Redesigning a minibinder against a bacterial RNase H type-1 domain

The chemical problem at this site was how to cover a surface that mixed charged and greasy groups. Arginines, a lysine and an aspartate lay among leucines, valines and tyrosines, spread over helices, loops and strands. A binder had to pack against the nonpolar parts without stranding the charges or the exposed backbone. The target was a bacterial RNase H type-1 domain-containing protein, and the binder was a 93-residue miniprotein. All structures and outcomes here came from modelling, and none was measured in an experiment.

Target sequence: MAGDPGREWLLMVDGAARGNPGEAGCGAVICNETGAVAEEVCHYLGRATNNVAEYEALLVGLEGVLRLGGRRLRIQSDSELLVRQLTGQYRVRDEKLKKLYGKAVSLLRRLDAYRIIHVPREQNRMADRLANRAIDSALKKRAPQRES

Starting binder: QEENEEENEELKEEIIEEFKNDKKLRKLLRAIATGKLYGGGGIELIFPSPEAAFIFYANVIEYVPFDESKLSKEEKKLLKKFKKLFKKFDKLQ

Co-folded model of the target and the binder:
């Protein structure tokens, strides 16, 4: 079946890292076929590179889509490397990314159809906010408490 | 150098042409990539160019787990041929 936007779910993903590597988080926004937000996911990743965080965001997003019953999916990312690797424009050579790539393709092939689109960062703000929220939340929990 | 770069592009084109012309190889790679070897559904893979398909399959073969015991002797031979092709292609990058 050709890509029909009226039956297609939307997954927006973003990874964030403060340093490369640095404190990292991932965020995903899952919209069902009506366009409603079905789920928002964010996870603190500890220390990771930007590219690792981007892949982790995709993994948690794909797992969510599949759990919620999505089968036809449009995936948005502002990571050029992630999009190009998954569409066959770049070889995957980084050892850490090899494992994540394998997991991503294994999840993708459980769908009925998908397409992966690169978007400018300005069009991916919801996922970016979730990724940064995960980092900020984790850092607040580690702030020293005042003693009396 | 520019001369080596042009020669490498010609050699890459030769590899991609061999890949394009090997229908049995392409069918095997699609089956592996879509999970069809496990009786899975037939997700349609669409690529903007034969080179994109080739690179995608190289990534899949190298990094996506699959059960090689499900391959016939002929299919294992095709897979070995493909591994040689993309290793050669990678050296020209």
């Amino acid at each position: 079946m050709a890509g029909d936007p009226g039956r297609e779910w939307l997954l927006m993903v973003d990874g964030a890292a403060r340093g490369n590597p640095g404190e990292a988080g991932c965020g995903a926004v899952i919209c069902n076929e009506t366009g409603a937000v079905a789920e928002e996911v964010c996870h603190y990743l500890g220390r990771a590179t930007n590219n690792v965080a981007e892949y982790e965001a995709l993994l948690v997003g794909l797992e969510g889509v599949l759990r919620l019953g999505g089968r036809r999916l449009r995936i948005q990312s502002d990571s050029e490397l992630l999009v190009r690797q998954l569409t066959g424009q770049y070889r995957v050579r980084d050892e850490k990314l090899k494992k994540l790539y394998g997991k991503a393709v294994s999840l993708l092939r459980r769908l009925d159809a998908y397409r992966i689109i690169h978007v400018p960062r300005e069009q991916n703000r919801m996922a970016d906010r979730l990724a940064n929220r995960a980092i900020d939340s984790a850092l607040k929990k580690r702030a020293p408490q005042r003693e009396s | 150098q520019e001369e080596n770069e042009e020669e490498n592009e010609e050699l890459k084109e030769e590899i991609i042409e061999e890949f394009k012309n090997d229908k049995k190889l392409r069918k095997l790679l699609r089956a592996i990539a879509t999970g069809k070897l496990y009786g899975g559904g037939g997700i349609e893979l669409i690529f903007p160019s034969p080179e994109a398909a080739f690179i995608f399959y190289a990534n899949v073969i190298e990094y996506v787990p699959f059960d090689e015991s499900k391959l016939s002797k002929e299919e294992k031979k095709l897979l070995k041929k493909f591994k040689k092709l993309f290793k050669k292609f990678d050296k020209l990058q």

In the starting model, the binder's helix 3 lay across the target from L86 to V105. A binder loop around I43 met the target's L111 to Y114, while helices 2 and 4 reached target arginines. Each candidate carried one or two swaps in the binder and was compared with the baseline, meaning the best design up to that point.

1. With E62D, predicted affinity was lower, and the starting design remained the baseline. The binder's E62, on helix 3, had formed a salt bridge with the target's R91. Aspartate keeps the negative charge but is one methylene shorter, so it may have lacked the reach to pair well with that arginine. This candidate could not be placed on the target with confidence, which left its new contacts unknown.

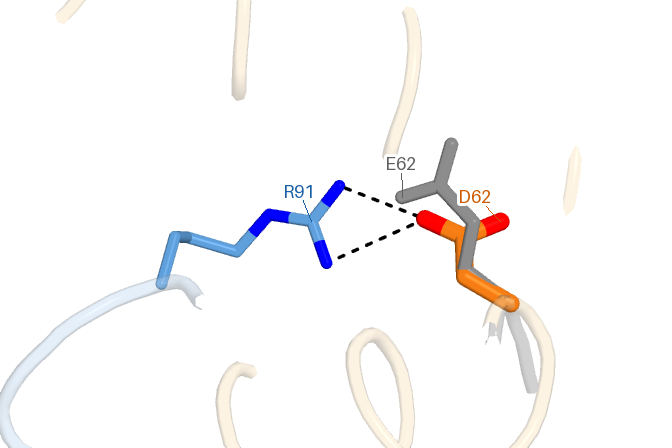
Close-up of E62D near the target's R91, with the old side chain in gray, the new one in orange and target residues in blue. Dashes in these pictures mark polar contacts in a single prediction; the text counts only contacts that most of the models share.

2. I32K was predicted to bind much more weakly and was dropped. The binder's I32, on helix 2, had hydrogen bonded through its backbone to the target's R109. Lysine has the same backbone groups, so that bond alone did not explain the result, and no reliable complex emerged to inspect. Possibly the isoleucine helped hold the helix in position, or the added positive charge was unwelcome near an arginine.

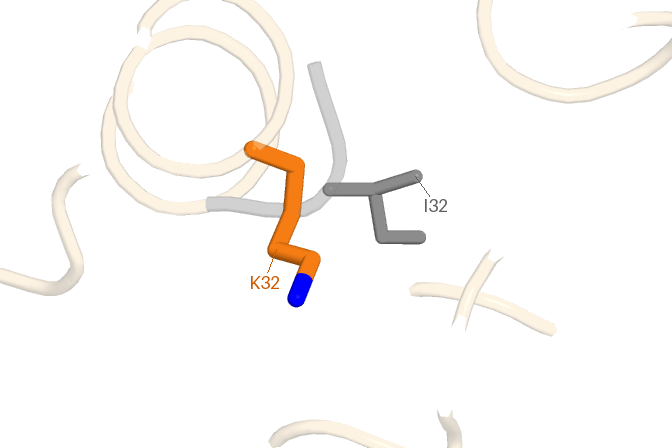
Close-up of I32K, with no target residue near enough to be drawn.

3. A33W was a far poorer predicted binder and was not kept. The binder's A33, also on helix 2, had only grazed the target's R109. Tryptophan can stack on arginine, but light contact does not prove that there is space for a large ring. Crowding was a plausible cause, although the modelled binding mode was too uncertain to confirm it.

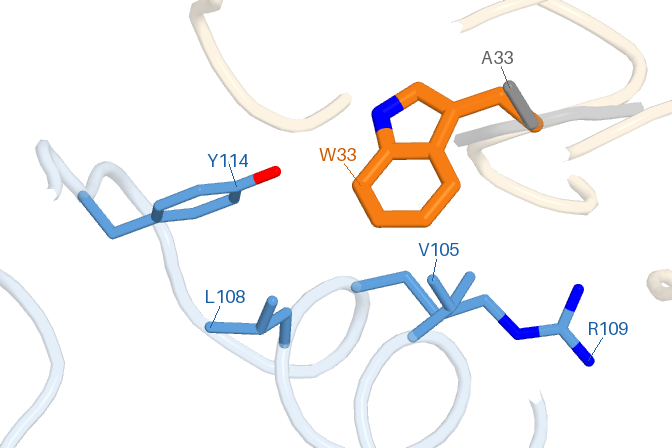
Close-up of A33W with the target's V105, L108, R109 and Y114.

4. G42S+L45M ranked lower, leaving the baseline unchanged. Both swaps lay in the binder's loop after helix 2. G42 had made no consistent contact, and the new serine only brushed the target's D112. L45 had lightly touched the target's Y114, whereas methionine had no lasting contact with the target. The more flexible side chain may have settled less well against the ring, but this pair could not show which swap was responsible.

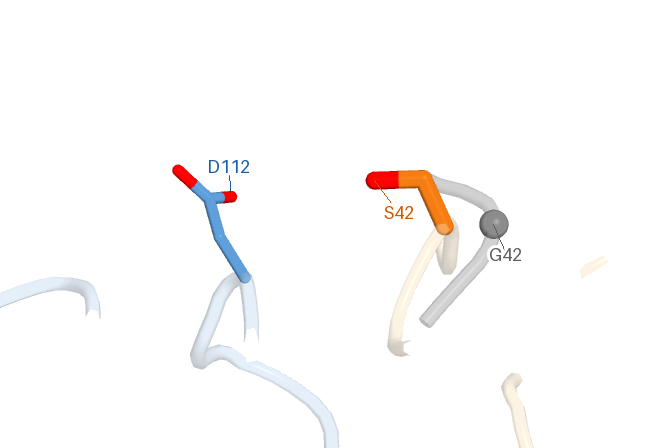
Close-up of G42S beside the target's D112.

5. V64L left predicted affinity about the same and was not adopted. The binder's V64, in the loop after helix 3, had packed against the target's V105. Leucine kept that contact and extended to S106 and R109 on the same target helix. Those added partners were polar, which may be why covering them with a hydrocarbon brought no clear gain.

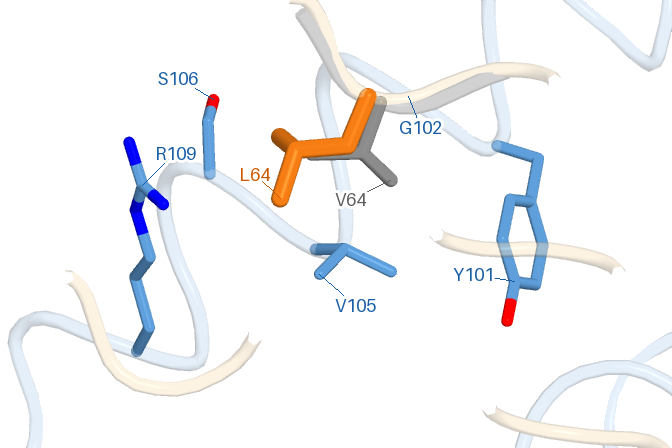
Close-up of V64L with the target's Y101, G102, V105, S106 and R109.

6. G42S+P48E was predicted to bind more tightly and became the baseline. This time the binder's S42 hydrogen bonded to the target's D112, a natural pairing of hydroxyl and carboxylate that glycine could not offer. Binder loop position 48 made no persistent target contact as either proline or glutamate, so any effect there was presumably indirect, through loop shape or overall charge. The new bond was an attractive explanation, but G42S had also been part of the lower-ranked candidate 4, and neither swap was tested alone.

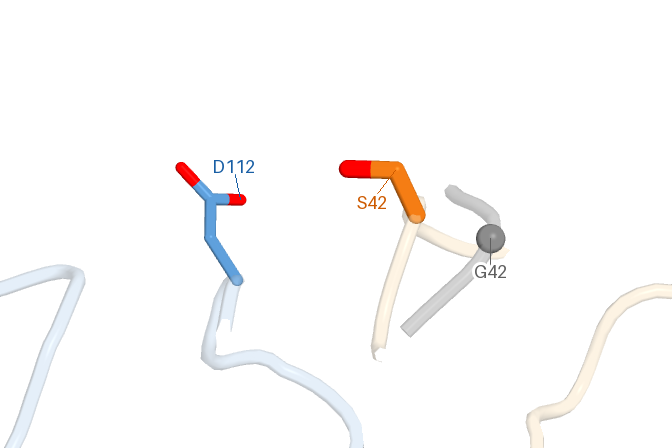
Close-up of G42S with the target's D112.

7. With I43V, predicted affinity was much higher, and the swap was carried forward. In the previous baseline, the binder's loop residue I43 had packed against the target's R109, L111, D112, A113 and Y114. Valine retained R109, L111 and Y114 but no longer packed on D112 or A113. It is branched and hydrophobic like isoleucine, with one carbon fewer. The likely reading was that it fitted this space with less strain and let the loop sit more comfortably, so a wider footprint had not meant a better fit.

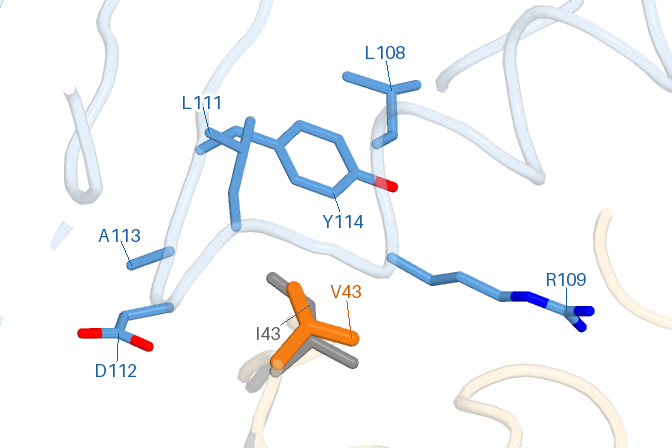
Close-up of I43V among the target's L108, R109, L111, D112, A113 and Y114.

8. Y63N was computed to be favorable and joined the baseline. The binder's Y63, on helix 3, had hydrogen bonded to the backbone of the target's V92 and packed against V92, K98 and Y101. Asparagine kept only the packing on K98. The lost contacts did not account for an improvement. One possibility was that the ring had carried a cost in crowding, while a small polar amide sat more easily beside the lysine.

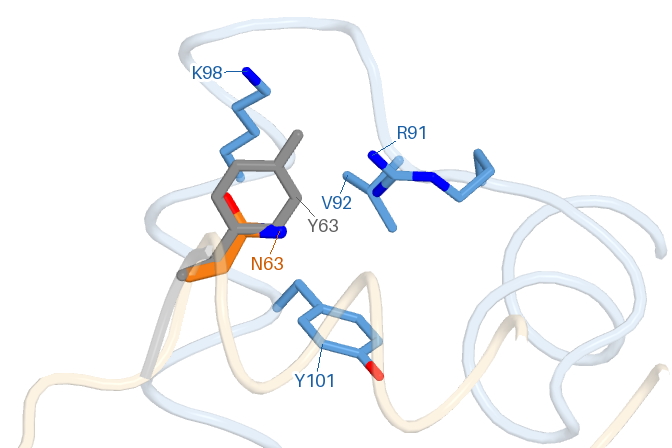
Close-up of Y63N with the target's R91, V92, K98 and Y101.

9. A52H ranked about level with the baseline, so alanine stayed. The binder's A52, on helix 3, had made glancing contact with the target's T87, G88 and Q89. Histidine packed more fully against G88 and Q89. There was evidently room for a ring in the model, but this small, fairly polar patch seemed to offer little reward for covering it.

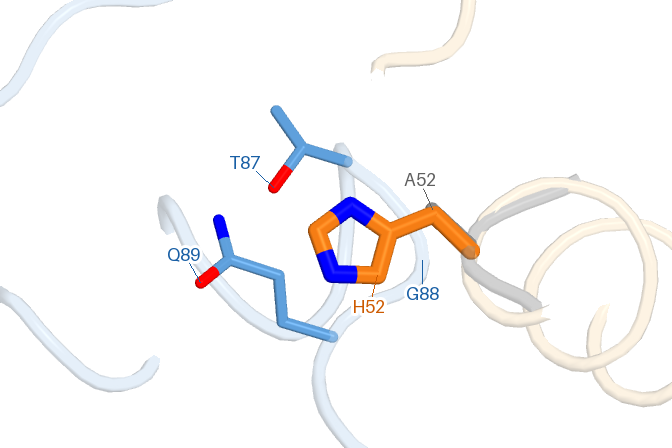
Close-up of A52H with the target's T87, G88 and Q89.

10. N63F was predicted to bind more weakly, and asparagine was retained. Where the binder's N63 had packed only on the target's K98, phenylalanine reached V92, K98 and Y101, much as the original tyrosine had. Both aromatic residues had now compared poorly with asparagine. That suggested the ring itself was the difficulty, since leaving off tyrosine's hydroxyl did not remove the disadvantage.

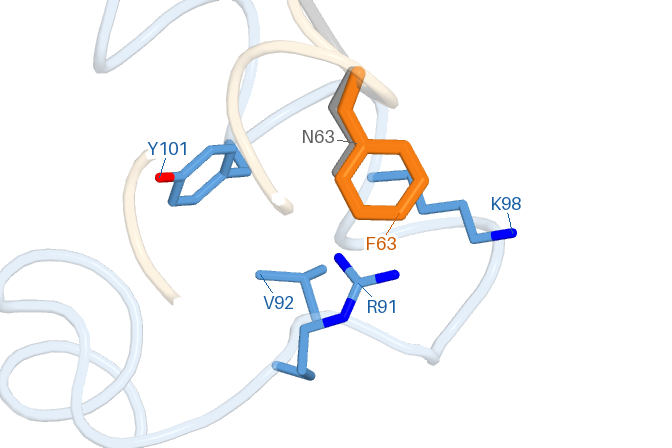
Close-up of N63F with the target's R91, V92, K98 and Y101.

11. A52S was computed to be roughly neutral and was set aside. In place of alanine's light contacts, the serine on the binder's helix 3 hydrogen bonded to the target's Q89, and the binder's I55 also began to pack on Q89. A surface hydrogen bond often just replaces one made with water, which could explain the lack of benefit. Alanine, histidine and serine had all performed similarly here.

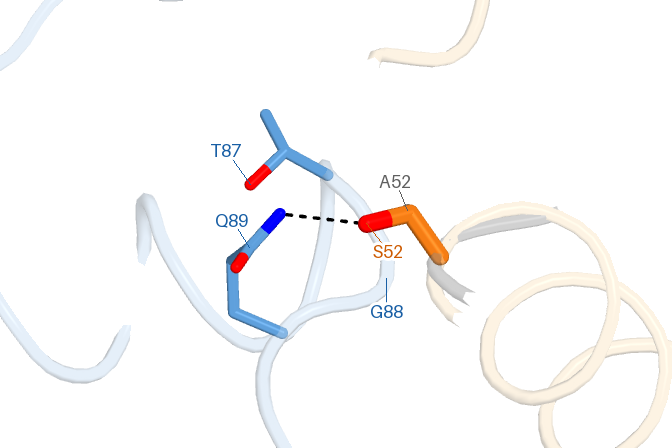
Close-up of A52S with the target's T87, G88 and Q89.

12. For T34V+E44D, predicted affinity was lower, and neither swap was kept. Binder position 34, on helix 2, only skimmed the target's R109 as either threonine or valine. Loop position 44 kept its backbone-to-backbone hydrogen bond with the target's D112. The visible loss was nearby, where the backbone of the binder's I32 no longer bonded to R109. Exchanging threonine's hydroxyl for a methyl may have shifted helix 2, though this candidate alone could not separate the two swaps.

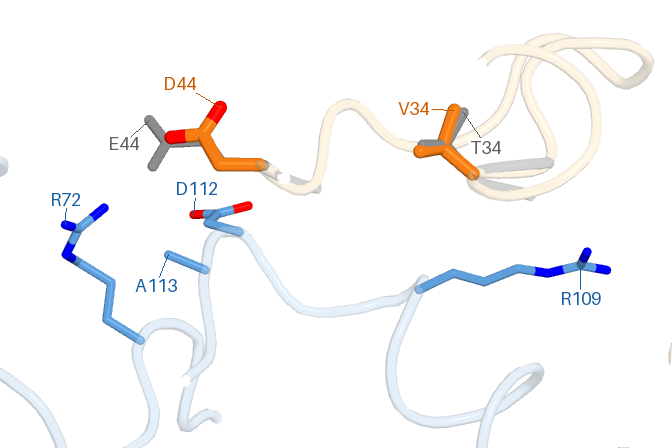
Close-up of T34V+E44D with the target's R72, R109, D112 and A113.

13. F56L+D90G ranked far lower and was discarded. In the baseline, the binder's F56 on helix 3 had lightly touched the target's L86, G88, Y101 and Y114, whereas leucine packed on T87. The binder's D90, on helix 4, had formed salt bridges with the target's R91 and R93, and glycine was left with only faint contact to them. The binder's A58 also lost its packing on R91. Removing the acid probably hurt, and glycine tends to weaken helices, but losing the phenylalanine ring could have mattered too.

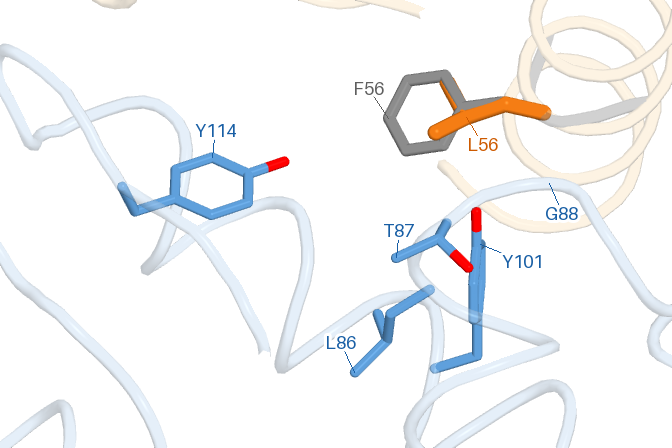
Close-up of F56L with the target's L86, T87, G88, Y101 and Y114.

14. V43F was computed to be strongly unfavorable, so valine stayed. The binder's V43 had packed on the target's R109, L111 and Y114, while phenylalanine lay against D112, A113 and Y114. Its loop neighbors changed as well: E44 lost its backbone bond to D112, and L45 lost its packing on Y114. A new hydrogen bond from the binder's N59 to the backbone of the target's Q85 did not compensate. The ring appeared to push the loop out of place, consistent with valine having also outranked the larger isoleucine.

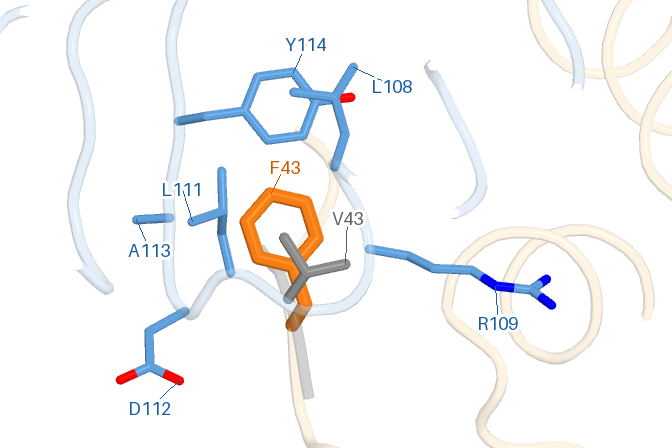
Close-up of V43F among the target's L108, R109, L111, D112, A113 and Y114.

15. L45F made little difference to predicted affinity and was not taken forward. Leucine and phenylalanine at this binder loop position both packed against the target's Y114. Either can present a nonpolar face to a tyrosine ring, and this spot seemed more forgiving of bulk than position 43.

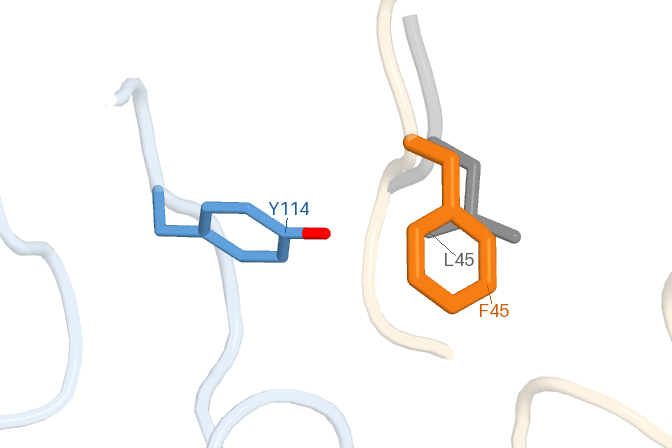
Close-up of L45F beside the target's Y114.

16. E44D on its own was predicted to bind about as tightly as the baseline, which kept its glutamate. Both residues made the same main-chain hydrogen bond from the binder's loop to the target's D112, so the length of the acidic side chain appeared to matter little. This result also pointed to T34V, alone or in combination, as the source of the decline in candidate 12.

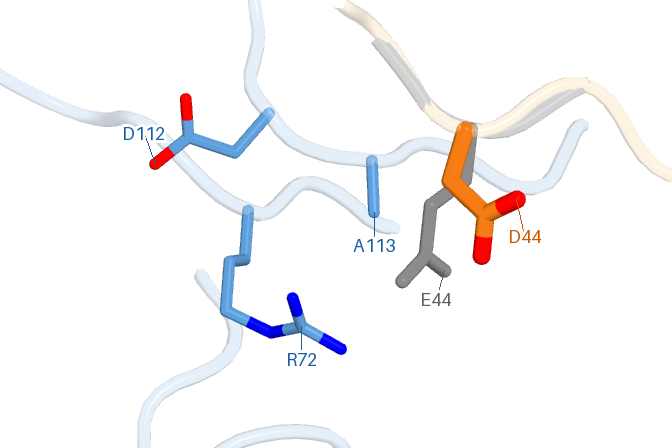
Close-up of E44D with the target's R72, D112 and A113.

17. E44D+E62R was a much poorer predicted binder and did not replace the baseline. The binder's E44 had bonded to the backbone of the target's D112, and E62 had formed salt bridges with the target's R91 and K98. The candidate gave no trustworthy complex from which to read new contacts. Since E44D alone had been neutral, E62R was the probable cause, as it put a positive charge where two target cations had shared an acid. Together with E62D, this suggested that both charge and reach mattered at position 62.

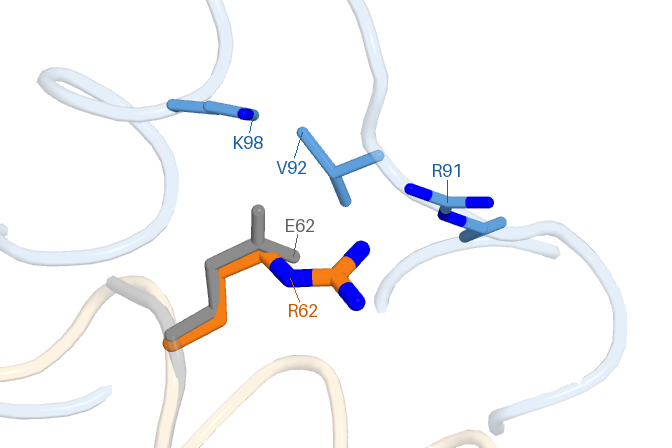
Close-up of E62R with the target's R91, V92 and K98.

The best design overall was candidate 8, which carried G42S+I43V+P48E+Y63N. It ranked far higher than the starting binder, and its interface was predicted with confidence.

Final binder: QEENEEENEELKEEIIEEFKNDKKLRKLLRAIATGKLYGGGSVELIFESPEAAFIFYANVIENVPFDESKLSKEEKKLLKKFKKLFKKFDKLQ

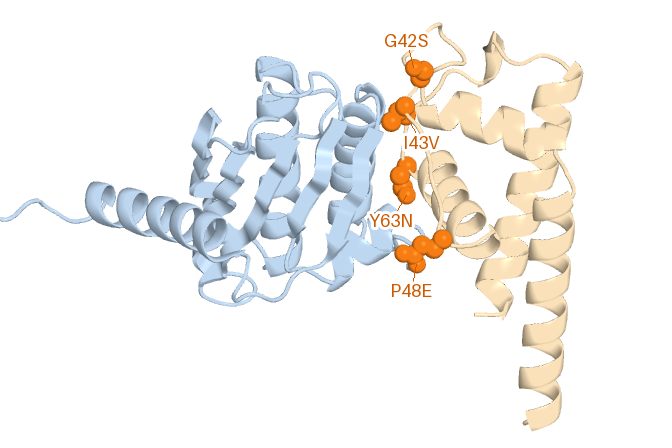
The whole final complex, with the target in pale blue, the binder in pale orange and side chains that differ from the start as orange spheres.

The predictions favored a binder that met the target's basic patch with acids: glutamate at binder position 62 for R91 and K98, and aspartate at 90 for R91 and R93. Binder residues I55, A58 and N59 also packed around R91, and N59 hydrogen bonded to it and to the backbone of the target's Y90 and V92. Those three were never swapped, so their importance was inferred from contacts alone. Next to the target's K98, the small polar asparagine was preferred at binder position 63.

On the other side of the site, the predictions favored a compact valine at binder position 43 against the target's R109, L111 and Y114. It was supported by backbone bonds from the binder's E44 to D112 and from I32 to R109. Leucine or phenylalanine served at binder position 45, valine or leucine at 64, and position 52 accepted everything tried. S42 and E48 were favored only as a pair, and the serine's bond to D112 was not among the final model's main contacts.

The changes to avoid, by these predictions, were aromatic rings at binder positions 43 and 63, tryptophan at 33, lysine at 32, a shorter or positive side chain at 62, the F56L+D90G combination and probably valine at 34. Throughout, the models appeared to reward matched charges and side chains sized to their space more than added contact.